User: The target is a phosphopantetheine-binding protein from Betaproteobacteria: MDSIGLIREFLEERLGVAPETVVAEAPLGELGVDSLMMLELIFEFEDRFGVKLSKDLKSPRTVGEMVSLMDRLRSQQP

The starting antibody Fv, numbered sequentially along each chain, is: VH: EVQLVESGGGLVKPGGSLKLSCAASGFTSSDYGSSWVRQTPEKRLEWVAMILWNEDDEYYPDSVKGRFTISRDNAKNTLYLQMSSLRSEDTAMYYCARVGKYGAFAYWGQGTLVTVSA VL: DIQMTQSPASQSASLGESVTITCLASQTINKGLAWYQQKPGKSPQLLIYAANKLEDGVPSRFSGSGSGTKFSFKISSLQAEDFVSYYCQQSSTIFFTFGGGTKLEIK

Co-folded model of the target and the binder:
């Protein structure tokens, strides 16, 4: 499953967000993603792909920024 | 074995201060965030503070905001709750707990009792 | 804030029976609900998260259901150790709230 598909699945299940509203330019805050939801999404990613994220990582503001972060970290997988 | 151990509770007069500690040991998983939850003598559970893993942002309900401060020392693997301007309604068993999946608390300490009485 | 109304406050039952406990949220919390067991003198223990997901090591006689505003927690085939207190907790926002609790007593 690609990164945006994971984000759409999580936001629908956790927050009831319609998947069609989850587009790259959408601000995560406007979709209901607070600091707690951000961490849950990050740890769902860690569980799914076996990666560990740095504590110093800056939080993305949009869906597209989150997709870029997830894609970059997946490409660093040995 | 995974453990959270609170300390620092005791008897204090109204208007007083206490600092609670929670030492973590045996953990092998990442800490999403850390929280203090209290249980009143009437057995009501109330969340009172949270600090998140990646932002160090502190969150409080209105009932304690401005009086309680959560902090942590990652080198010592210890969570703190500084309480000031204590009131009788702050009397409770104070638990530290770890925030996990879907905001559920999978790990709790044994609690430390705080009694605020004249 | 999100208020959680838990019912009943107490319930009597016999060994081997089934019981259902309900939590109502003042607004939608989607699946952001957890259920805890608390034995006398002990801290709460997580049983169910995400409304219906069983925490590791929890017996399958415990189950949860619901989404949105109405949630149910069921214990099938009650064992002696189950006659303790239970709490729901919402986590749809960072400002968590708990239900008032249910004390389960043996007849």
């Amino acid at each position: 499953m690609d990164s945006i598909g994971l984000i759409r699945e999580f936001l629908e299940e956790r927050l009831g967000v319609a998947p069609e509203t989850v587009v790259a330019e959408a601000p995560l805050g406007e979709l209901g993603v607070d600091s707690l939801m951000m961490l849950e999404l990050i740890f769902e990613f860690e569980d799914r792909f076996g990666v560990k994220l740095s504590k110093d990582l800056k939080s993305p503001r949009t869906v597209g920024e989150m997709v870029s972060l997830m894609d970059r970290l997946r490409s660093q997988q040995p | 074995e995974v453990q959270l151990v609170e300390s620092g509770g005791g008897l204090v007069k109204p208007g007083g201060s206490l600092k609670l500690s929670c030492a973590a040991s045996g953990f092998t998983s990442s800490d999403y965030g850390s929280s203090w939850v209290r249980q009143t003598p009437e057995k009501r559970l109330e969340w009172v503070a949270m600090i998140l893993w990646n932002e160090d942002d502190e969150y409080y309900p209105d009932s304690v905001k401005g009086r309680f401060t959560i902090s942590r020392d990652n080198a010592k693997n210890t969570l703190y709750l500084q309480m000031s301007s204590l009131r009788s309604e702050d009397t409770a068993m104070y638990y530290c707990a770890r925030v996990g999946k879907y905001g559920a608390f999978a790990y709790w300490g044994q609690g430390t009792l705080v009694t605020v009485s004249a | 804030d999100i208020q959680m109304t838990q019912s009943p406050a107490s319930q009597s039952a016999s060994l081997g029976e089934s019981v259902t406990i309900t939590c109502l949220a003042s607004q939608t919390i989607n699946k952001g609900l957890a259920w805890y067991q608390q034995k006398p003198g002990k801290s709460p223990q997580l049983l169910i998260y995400a409304a219906n997901k069983l925490e590791d090591g929890v017996p399958s006689r415990f189950s949860g259901s619901g989404s949105g505003t109405k949630f149910s927690f069921k214990i099938s085939s009650l064992q002696a150790e189950d006659f303790v207190s239970y709490y729901c907790q919402q986590s749809s926002t960072i400002f968590f709230t708990f239900g008032g609790g249910t004390k389960l007593e043996i007849k």

Expert: Every structure and binding effect discussed here is inferred by computation, not observed in an experiment.

User: The first trial is VH G103→S. What does it do?

Expert: It is predicted to boost binding, and the variant becomes the incumbent, the design that the next substitutions build on. Glycine at this CDR-H3 position only grazes target R14, L36 and E40. Serine rests against L36 and hydrogen-bonds to E40, so a small hydroxyl side chain seems to suit this border between nonpolar and acidic surface.

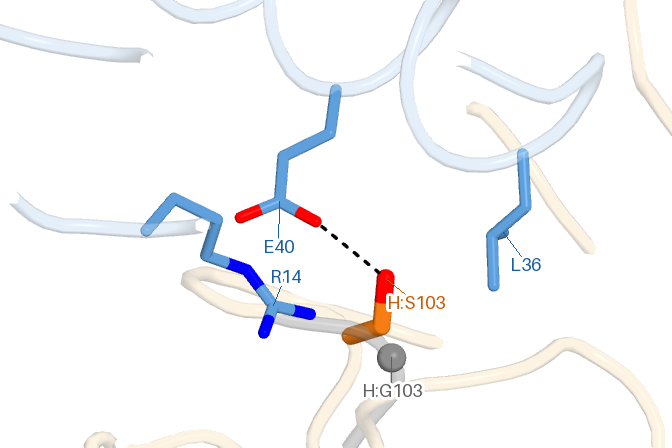
VH G103→S beside target R14, L36 and E40, with the old side chain gray, the new one orange and target residues blue. Throughout, dashed lines are the polar contacts of just the one model drawn; only those that persist from model to model count as bonds in the text.

User: What about VH D31→S + VH W53→Y + VL S91→R + VL F96→L?

Expert: This is a far poorer predicted binder, so the incumbent stays. There, VH W53 lies against target F43 and L53 to K55, VL F96 meets target L36, and VL S91 makes a backbone hydrogen bond with target R14. Disturbing all three may be too much, but the variant has no reliable pose to reveal the cause.

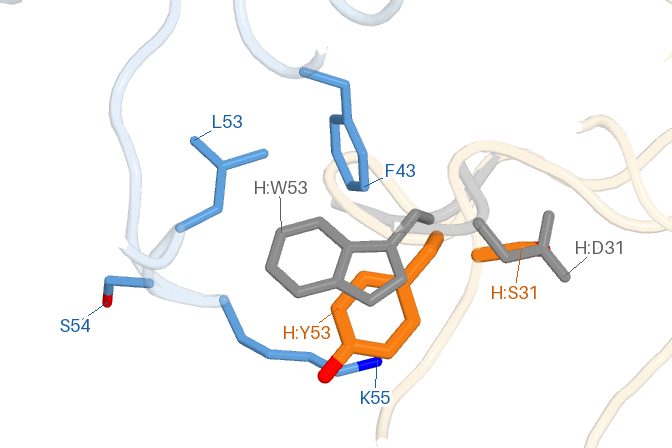
VH W53→Y + VH D31→S laid onto the earlier pose, near target F43, L53, S54 and K55.

User: How does VL G32→I fare?

Expert: It underperforms in silico and is dropped. Isoleucine in CDR-L1 presses against target R14, which glycine hardly reaches, but VH Y102 and VL S91 both lose their backbone hydrogen bonds with that arginine. The branched, nonpolar side chain probably crowds a polar site while offering no replacement bond.

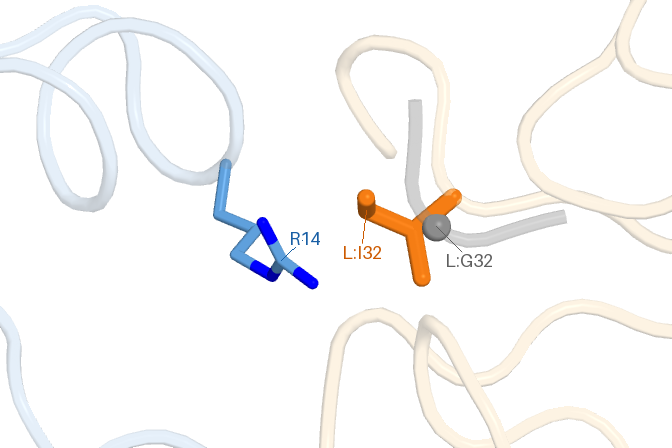
VL G32→I next to target R14.

User: And VH S103→T + VL K31→T + VL G32→D + VL S91→R?

Expert: The set is predicted to diminish binding and is not kept. VL D32 forms a salt bridge with target R14 but sits near target E40, while VL R91 bridges to E40 but sits near R14. Each attraction may therefore be offset by a repulsion. The pose also shifts, and VH T103 lacks the serine's bond to target E40.

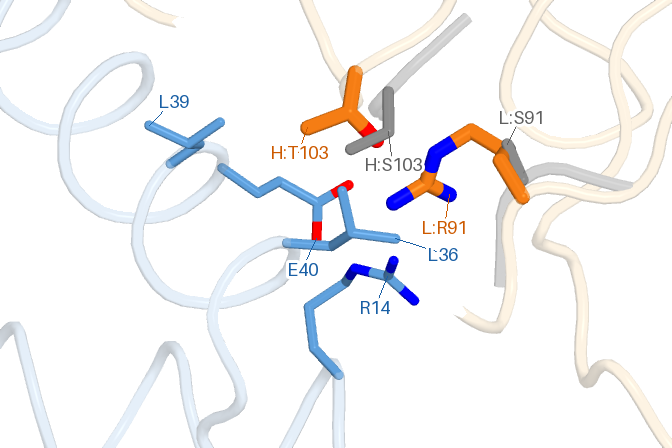
VH S103→T + VL S91→R near target R14, L36, L39 and E40, with the old binder laid onto the new pose.

User: What happens with VH S30→T + VH S103→H + VL S92→W + VL I94→L?

Expert: It comes out far behind in the prediction, leaving the incumbent in place. Histidine replaces the serine bonded to target E40, and tryptophan replaces a serine skimming target R14 and M37. Two rings may overfill that space, though without a dependable pose this is conjecture.

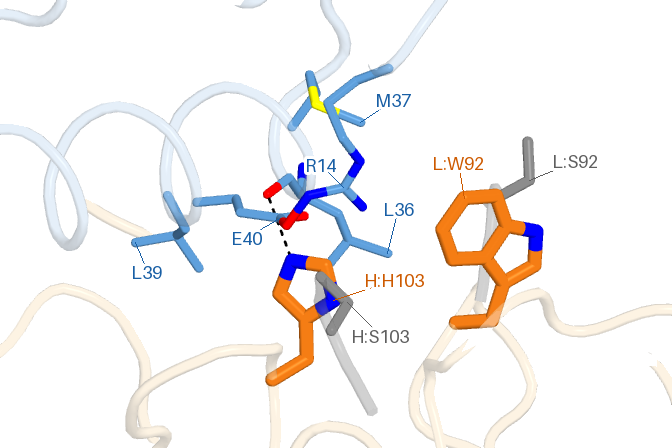
VH S103→H + VL S92→W with target R14, L36, M37, L39 and E40.

User: Take VH L52→F + VH Y59→N + VL S91→T + VL F96→Y.

Expert: Together they are predicted to destabilize the complex severely, and none is retained. In the incumbent, VH L52 contacts target S35 and L39, and VL F96 contacts target L36. Extra bulk or a hydroxyl could fit poorly against those leucines, but no trustworthy pose is available to check.

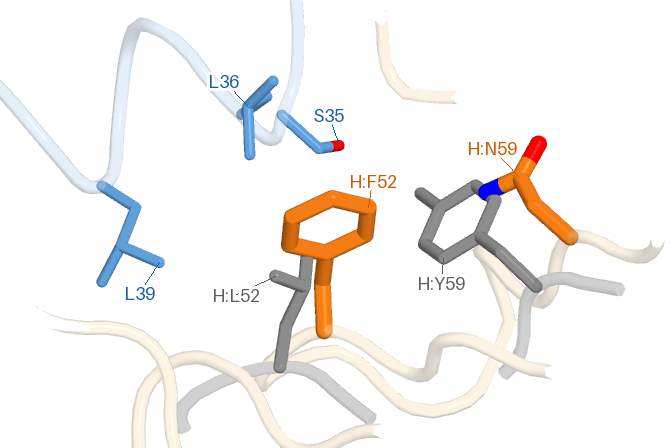
VH L52→F + VH Y59→N with target S35, L36 and L39.

User: What of VH Y102→R + VL G32→N + VL E55→A + VL S92→A?

Expert: This variant outperforms the incumbent in silico and replaces it. VH Y102 hydrogen-bonds to target E13, whereas arginine forms salt bridges with both E13 and E40, despite the nearby positive charge of target R14. VL N32 lies against target R14, as isoleucine does, but also hydrogen-bonds to its side chain and backbone. The alanines make little or no contact, so the polar pair is the likelier source of the gain, though neither is tested alone.

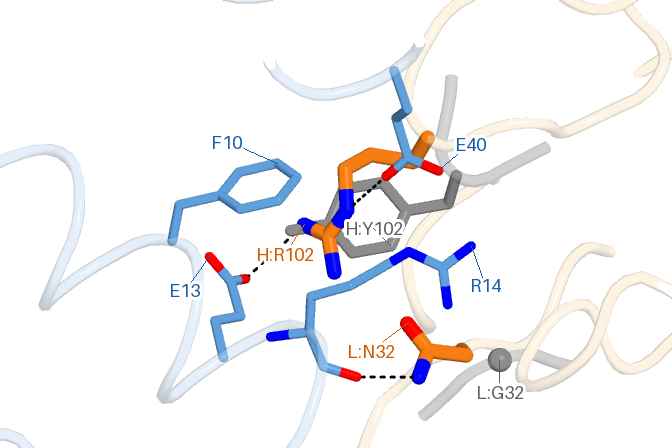
VH Y102→R + VL G32→N among target F10, E13, R14 and E40.

User: How about VH N54→G + VL N32→V + VL S91→G + VL I94→V?

Expert: It is a poorer predicted binder and is set aside. Both VL N32 and VL S91 give up their hydrogen bonds with target R14, and removing the VH N54 side chain costs a bond to target S59 and contact with L39. The pose moves, plausibly because these polar anchors are gone.

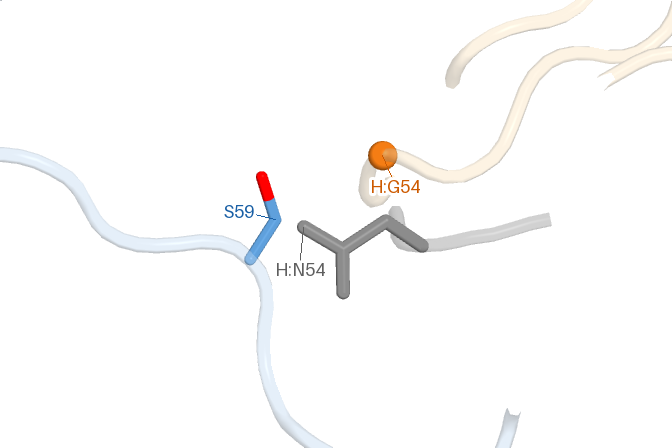
VH N54→G near target S59, with the old binder laid onto the new pose.

User: And VH S30→W + VH N54→V + VH S103→H + VL K53→Y?

Expert: Predicted binding diminishes sharply, so the incumbent holds. VH W30 reaches target K55, and VH H103 bonds to the backbone of target L36 in place of the serine's bond to E40. The binder resettles, pulling VH Y32 and VH L52 off target L36. The new contacts apparently cannot repay those losses.

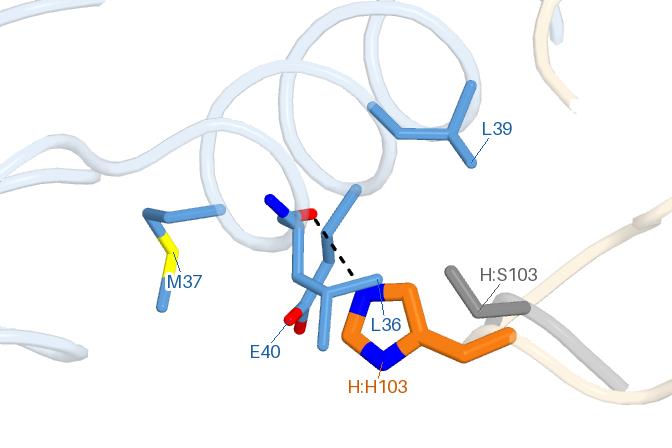
VH S103→H near target L36, M37, L39 and E40, with the old binder laid onto the new pose.

User: What does VH S29→F do?

Expert: It is predicted to destabilize the complex greatly and is discarded. This CDR-H1 serine only brushes target K52, and phenylalanine finds no lasting partner. Yet the pose changes, and VH Y32 leaves target L36, L39 and E40. The ring may act indirectly, by reshaping the loop that carries the tyrosine.

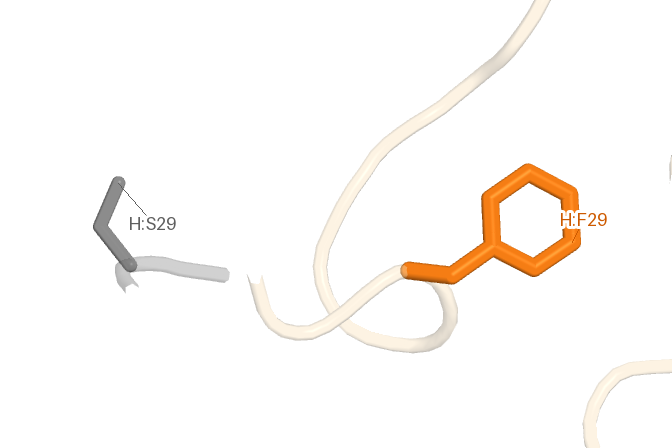
VH S29→F, with the old binder laid onto the new pose and no target residue close enough to draw.

User: Consider VH N54→F + VH S103→T + VL N32→Q + VL S91→W.

Expert: The combination underperforms badly in silico and is not adopted. In a shifted pose, VH F54 meets target M38, I42 and S59, and VL W91 meets target L36. However, all four positions lose their hydrogen bonds, which involve target S59, E40 and R14. Added nonpolar contact seems a poor exchange for them.

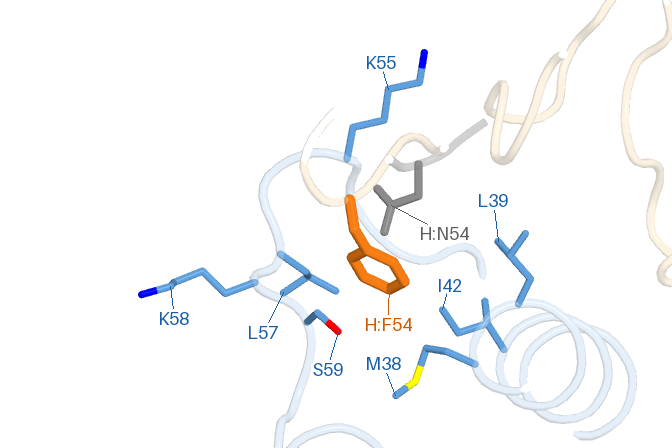
VH N54→F with surrounding target residues, including M38, L39, I42 and S59.

User: What comes of VH Y32→F + VH E55→D + VH Y59→R + VL N32→G?

Expert: It comes out behind in the prediction, and the incumbent is unchanged. Returning VL N32 to glycine removes its hold on target R14. As the binder shifts, VH F32 keeps target L39 and F43 but trades L36 and E40 for I42 and L53. Either change could contribute.

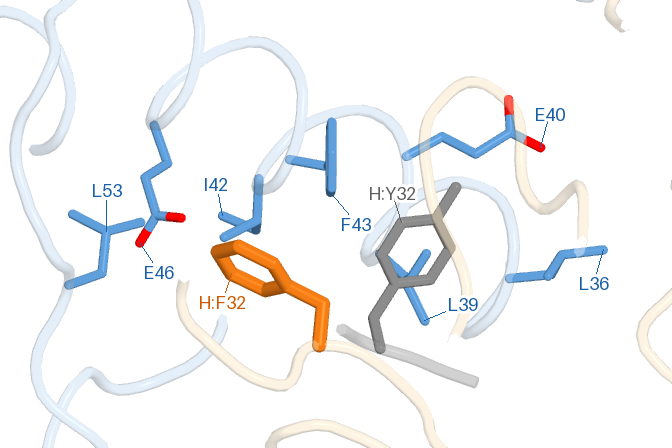
VH Y32→F with target residues including L36, L39, E40, I42, F43 and L53.

User: And VH V99→L + VH A106→E + VL N30→R + VL I94→S?

Expert: These are predicted to stabilize the complex, and all four enter the incumbent. VL R30 lies along target L15 and G16, which the shorter asparagine only skims, so its reach may matter more than its charge. VH W53 also gains contact with target L39. VH L99 and VL S94 just graze the target, and VH E106 has no steady contact. Meanwhile, VH R102 loses its salt bridge to target E40 and packing on target L36 thins, so the contacts only partly explain the gain.

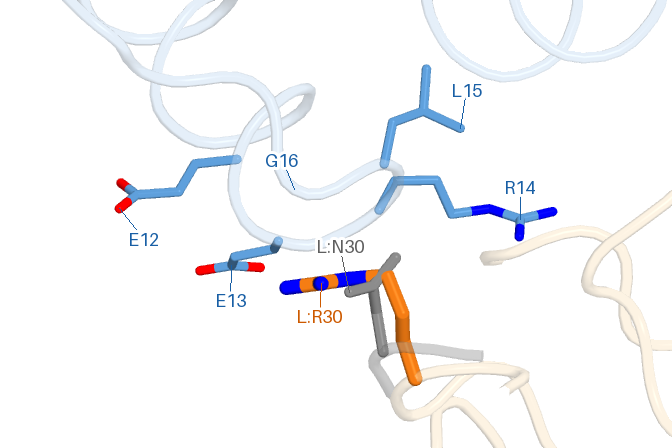
VL N30→R beside target E12, E13, R14, L15 and G16.

User: How does VH Y32→T + VH L52→Y + VH Y59→N + VL S94→Y compare?

Expert: It is a much poorer predicted binder and goes no further. In the incumbent, VH Y32 and VH L52 jointly cover target L36 and L39. Shrinking one while enlarging the other probably spoils that fit, although the variant cannot be placed with confidence.

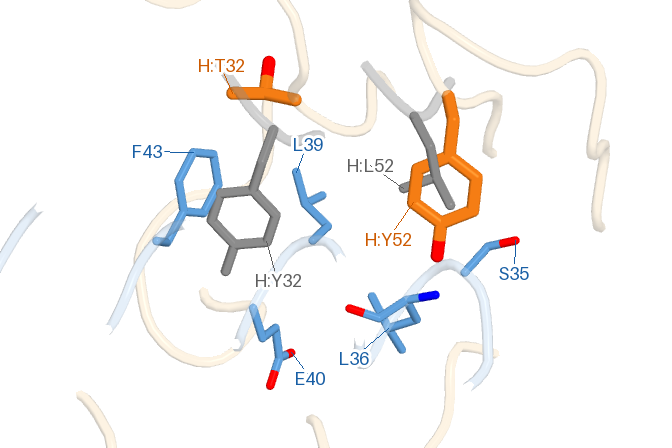
VH L52→Y + VH Y32→T with target S35, L36, L39, E40 and F43.

User: What about VH S34→M?

Expert: Methionine is predicted to diminish binding, so serine stays. Neither touches the target steadily, yet VH Y32 comes off target L36 and L39 and bonds to K52, while VH S30 loses its bond to target E46. As at VH position 29, added bulk may be rearranging CDR-H1.

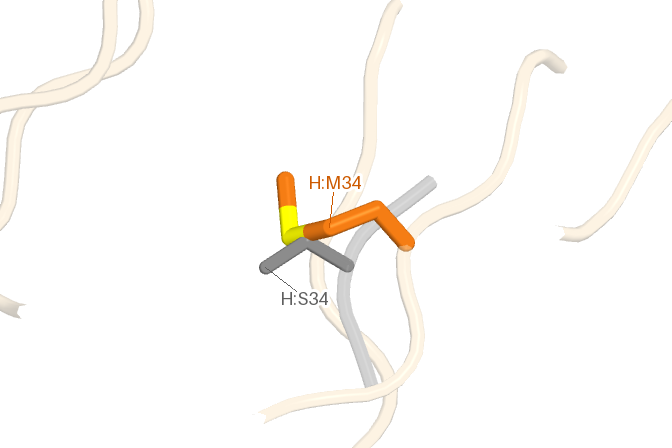
VH S34→M, with no target residue close enough to draw.

User: And VL N52→D?

Expert: Predicted binding is essentially unchanged, and the incumbent remains. This CDR-L2 position makes no sustained target contact with either side chain, so the added charge presumably has little to act on.

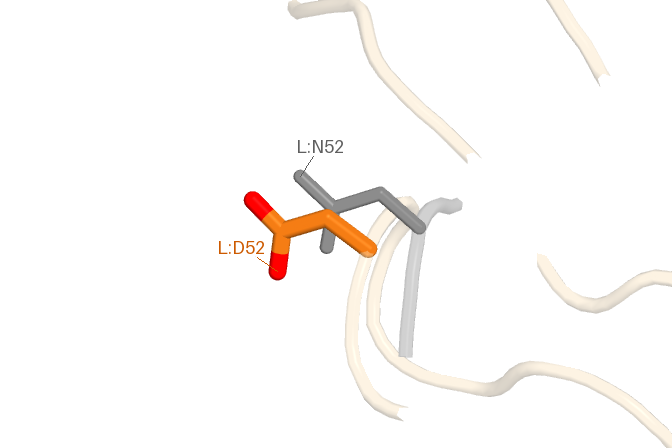
VL N52→D, with no target residue within drawing range.

User: What is the result of VH G100→R + VH S103→I + VL S91→A + VL A92→I?

Expert: The variant underperforms in silico and is rejected. VH I103 touches target L36, L39, E40 and F43, but its side chain cannot hydrogen-bond to E40 as serine does. The pose shifts, and the bonds from VL S91 to target R14 and from VH S30 to target E46 also disappear. Again, broader packing does not seem to replace polar anchoring.

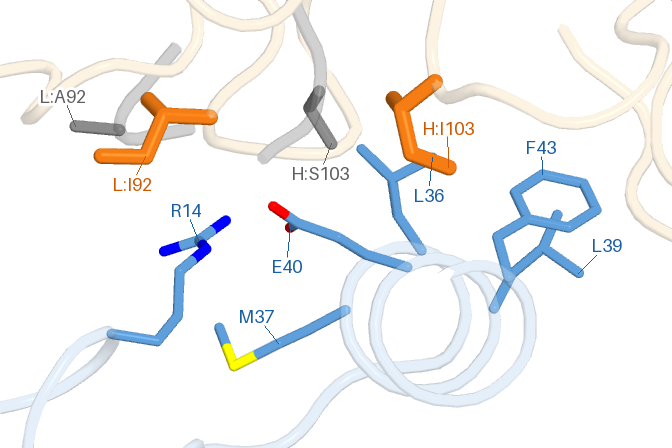
VH S103→I + VL A92→I with target residues including R14, L36, E40 and F43.

User: How about VH S30→L + VH Y32→R + VH G100→R + VL S94→D?

Expert: It comes out behind the incumbent in the prediction. VH R32 and VH R100 form salt bridges with target E46 and D47, respectively. However, the tyrosine's contacts with target L36 and E40 go, VH L30 lacks the serine's bond to target E46, and VL D94 sits near the like-charged target D34. Those costs may outweigh the new pairings.

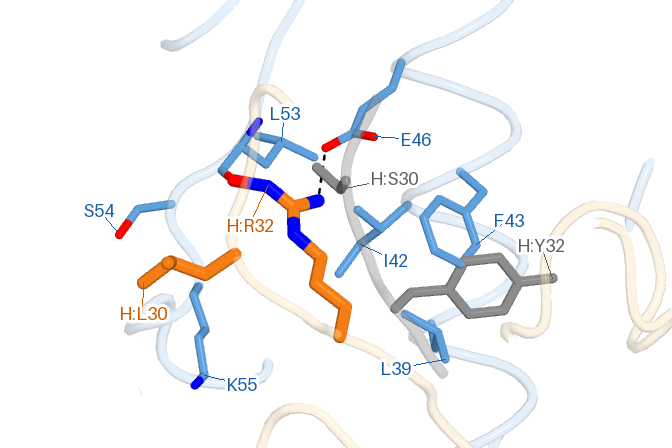
VH Y32→R + VH S30→L with target residues including L39, F43, E46, L53 and K55.

User: Which design is best overall?

Expert: It carries VH V99→L + VH Y102→R + VH G103→S + VH A106→E + VL N30→R + VL G32→N + VL E55→A + VL S92→A + VL I94→S. It is a far better predicted binder than the starting design, with moderate confidence in its modelled interface.

Its sequence is: VH: EVQLVESGGGLVKPGGSLKLSCAASGFTSSDYGSSWVRQTPEKRLEWVAMILWNEDDEYYPDSVKGRFTISRDNAKNTLYLQMSSLRSEDTAMYYCARLGKRSAFEYWGQGTLVTVSA VL: DIQMTQSPASQSASLGESVTITCLASQTIRKNLAWYQQKPGKSPQLLIYAANKLADGVPSRFSGSGSGTKFSFKISSLQAEDFVSYYCQQSATSFFTFGGGTKLEIK

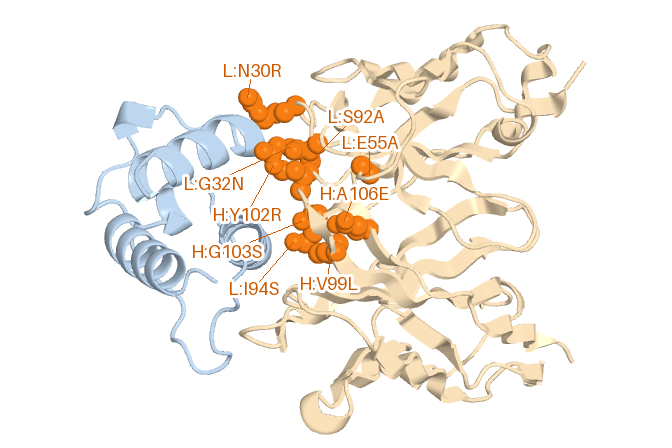
The whole final complex, with the target pale blue, the binder pale orange and side chains that differ from the start as orange spheres.

User: What does this target want from a binder?

Expert: The predictions favor aromatic and aliphatic cover over target L36, L39 and F43, supplied by VH Y32, VH L52, VH W53 and VL F96. Around that patch they favor compact hydrogen-bonding residues: VH S103 for target E40, VL N32 and VL S91 for target R14, VH S30 for target E46 and VH D57 for target S35. Long arginines fit at the edge, with VH R102 pairing with target E13 and VL R30 reaching target L15 and G16. Among the gains, only VH G103→S is isolated.

They disfavor bulk at VH positions 29 and 34 and branched nonpolar residues at VL position 32. Every combination that replaces VH S103 or VL S91 also falls behind. Extra packing or salt bridges are best avoided when they cost these hydrogen bonds or draw VH Y32 away from target L36.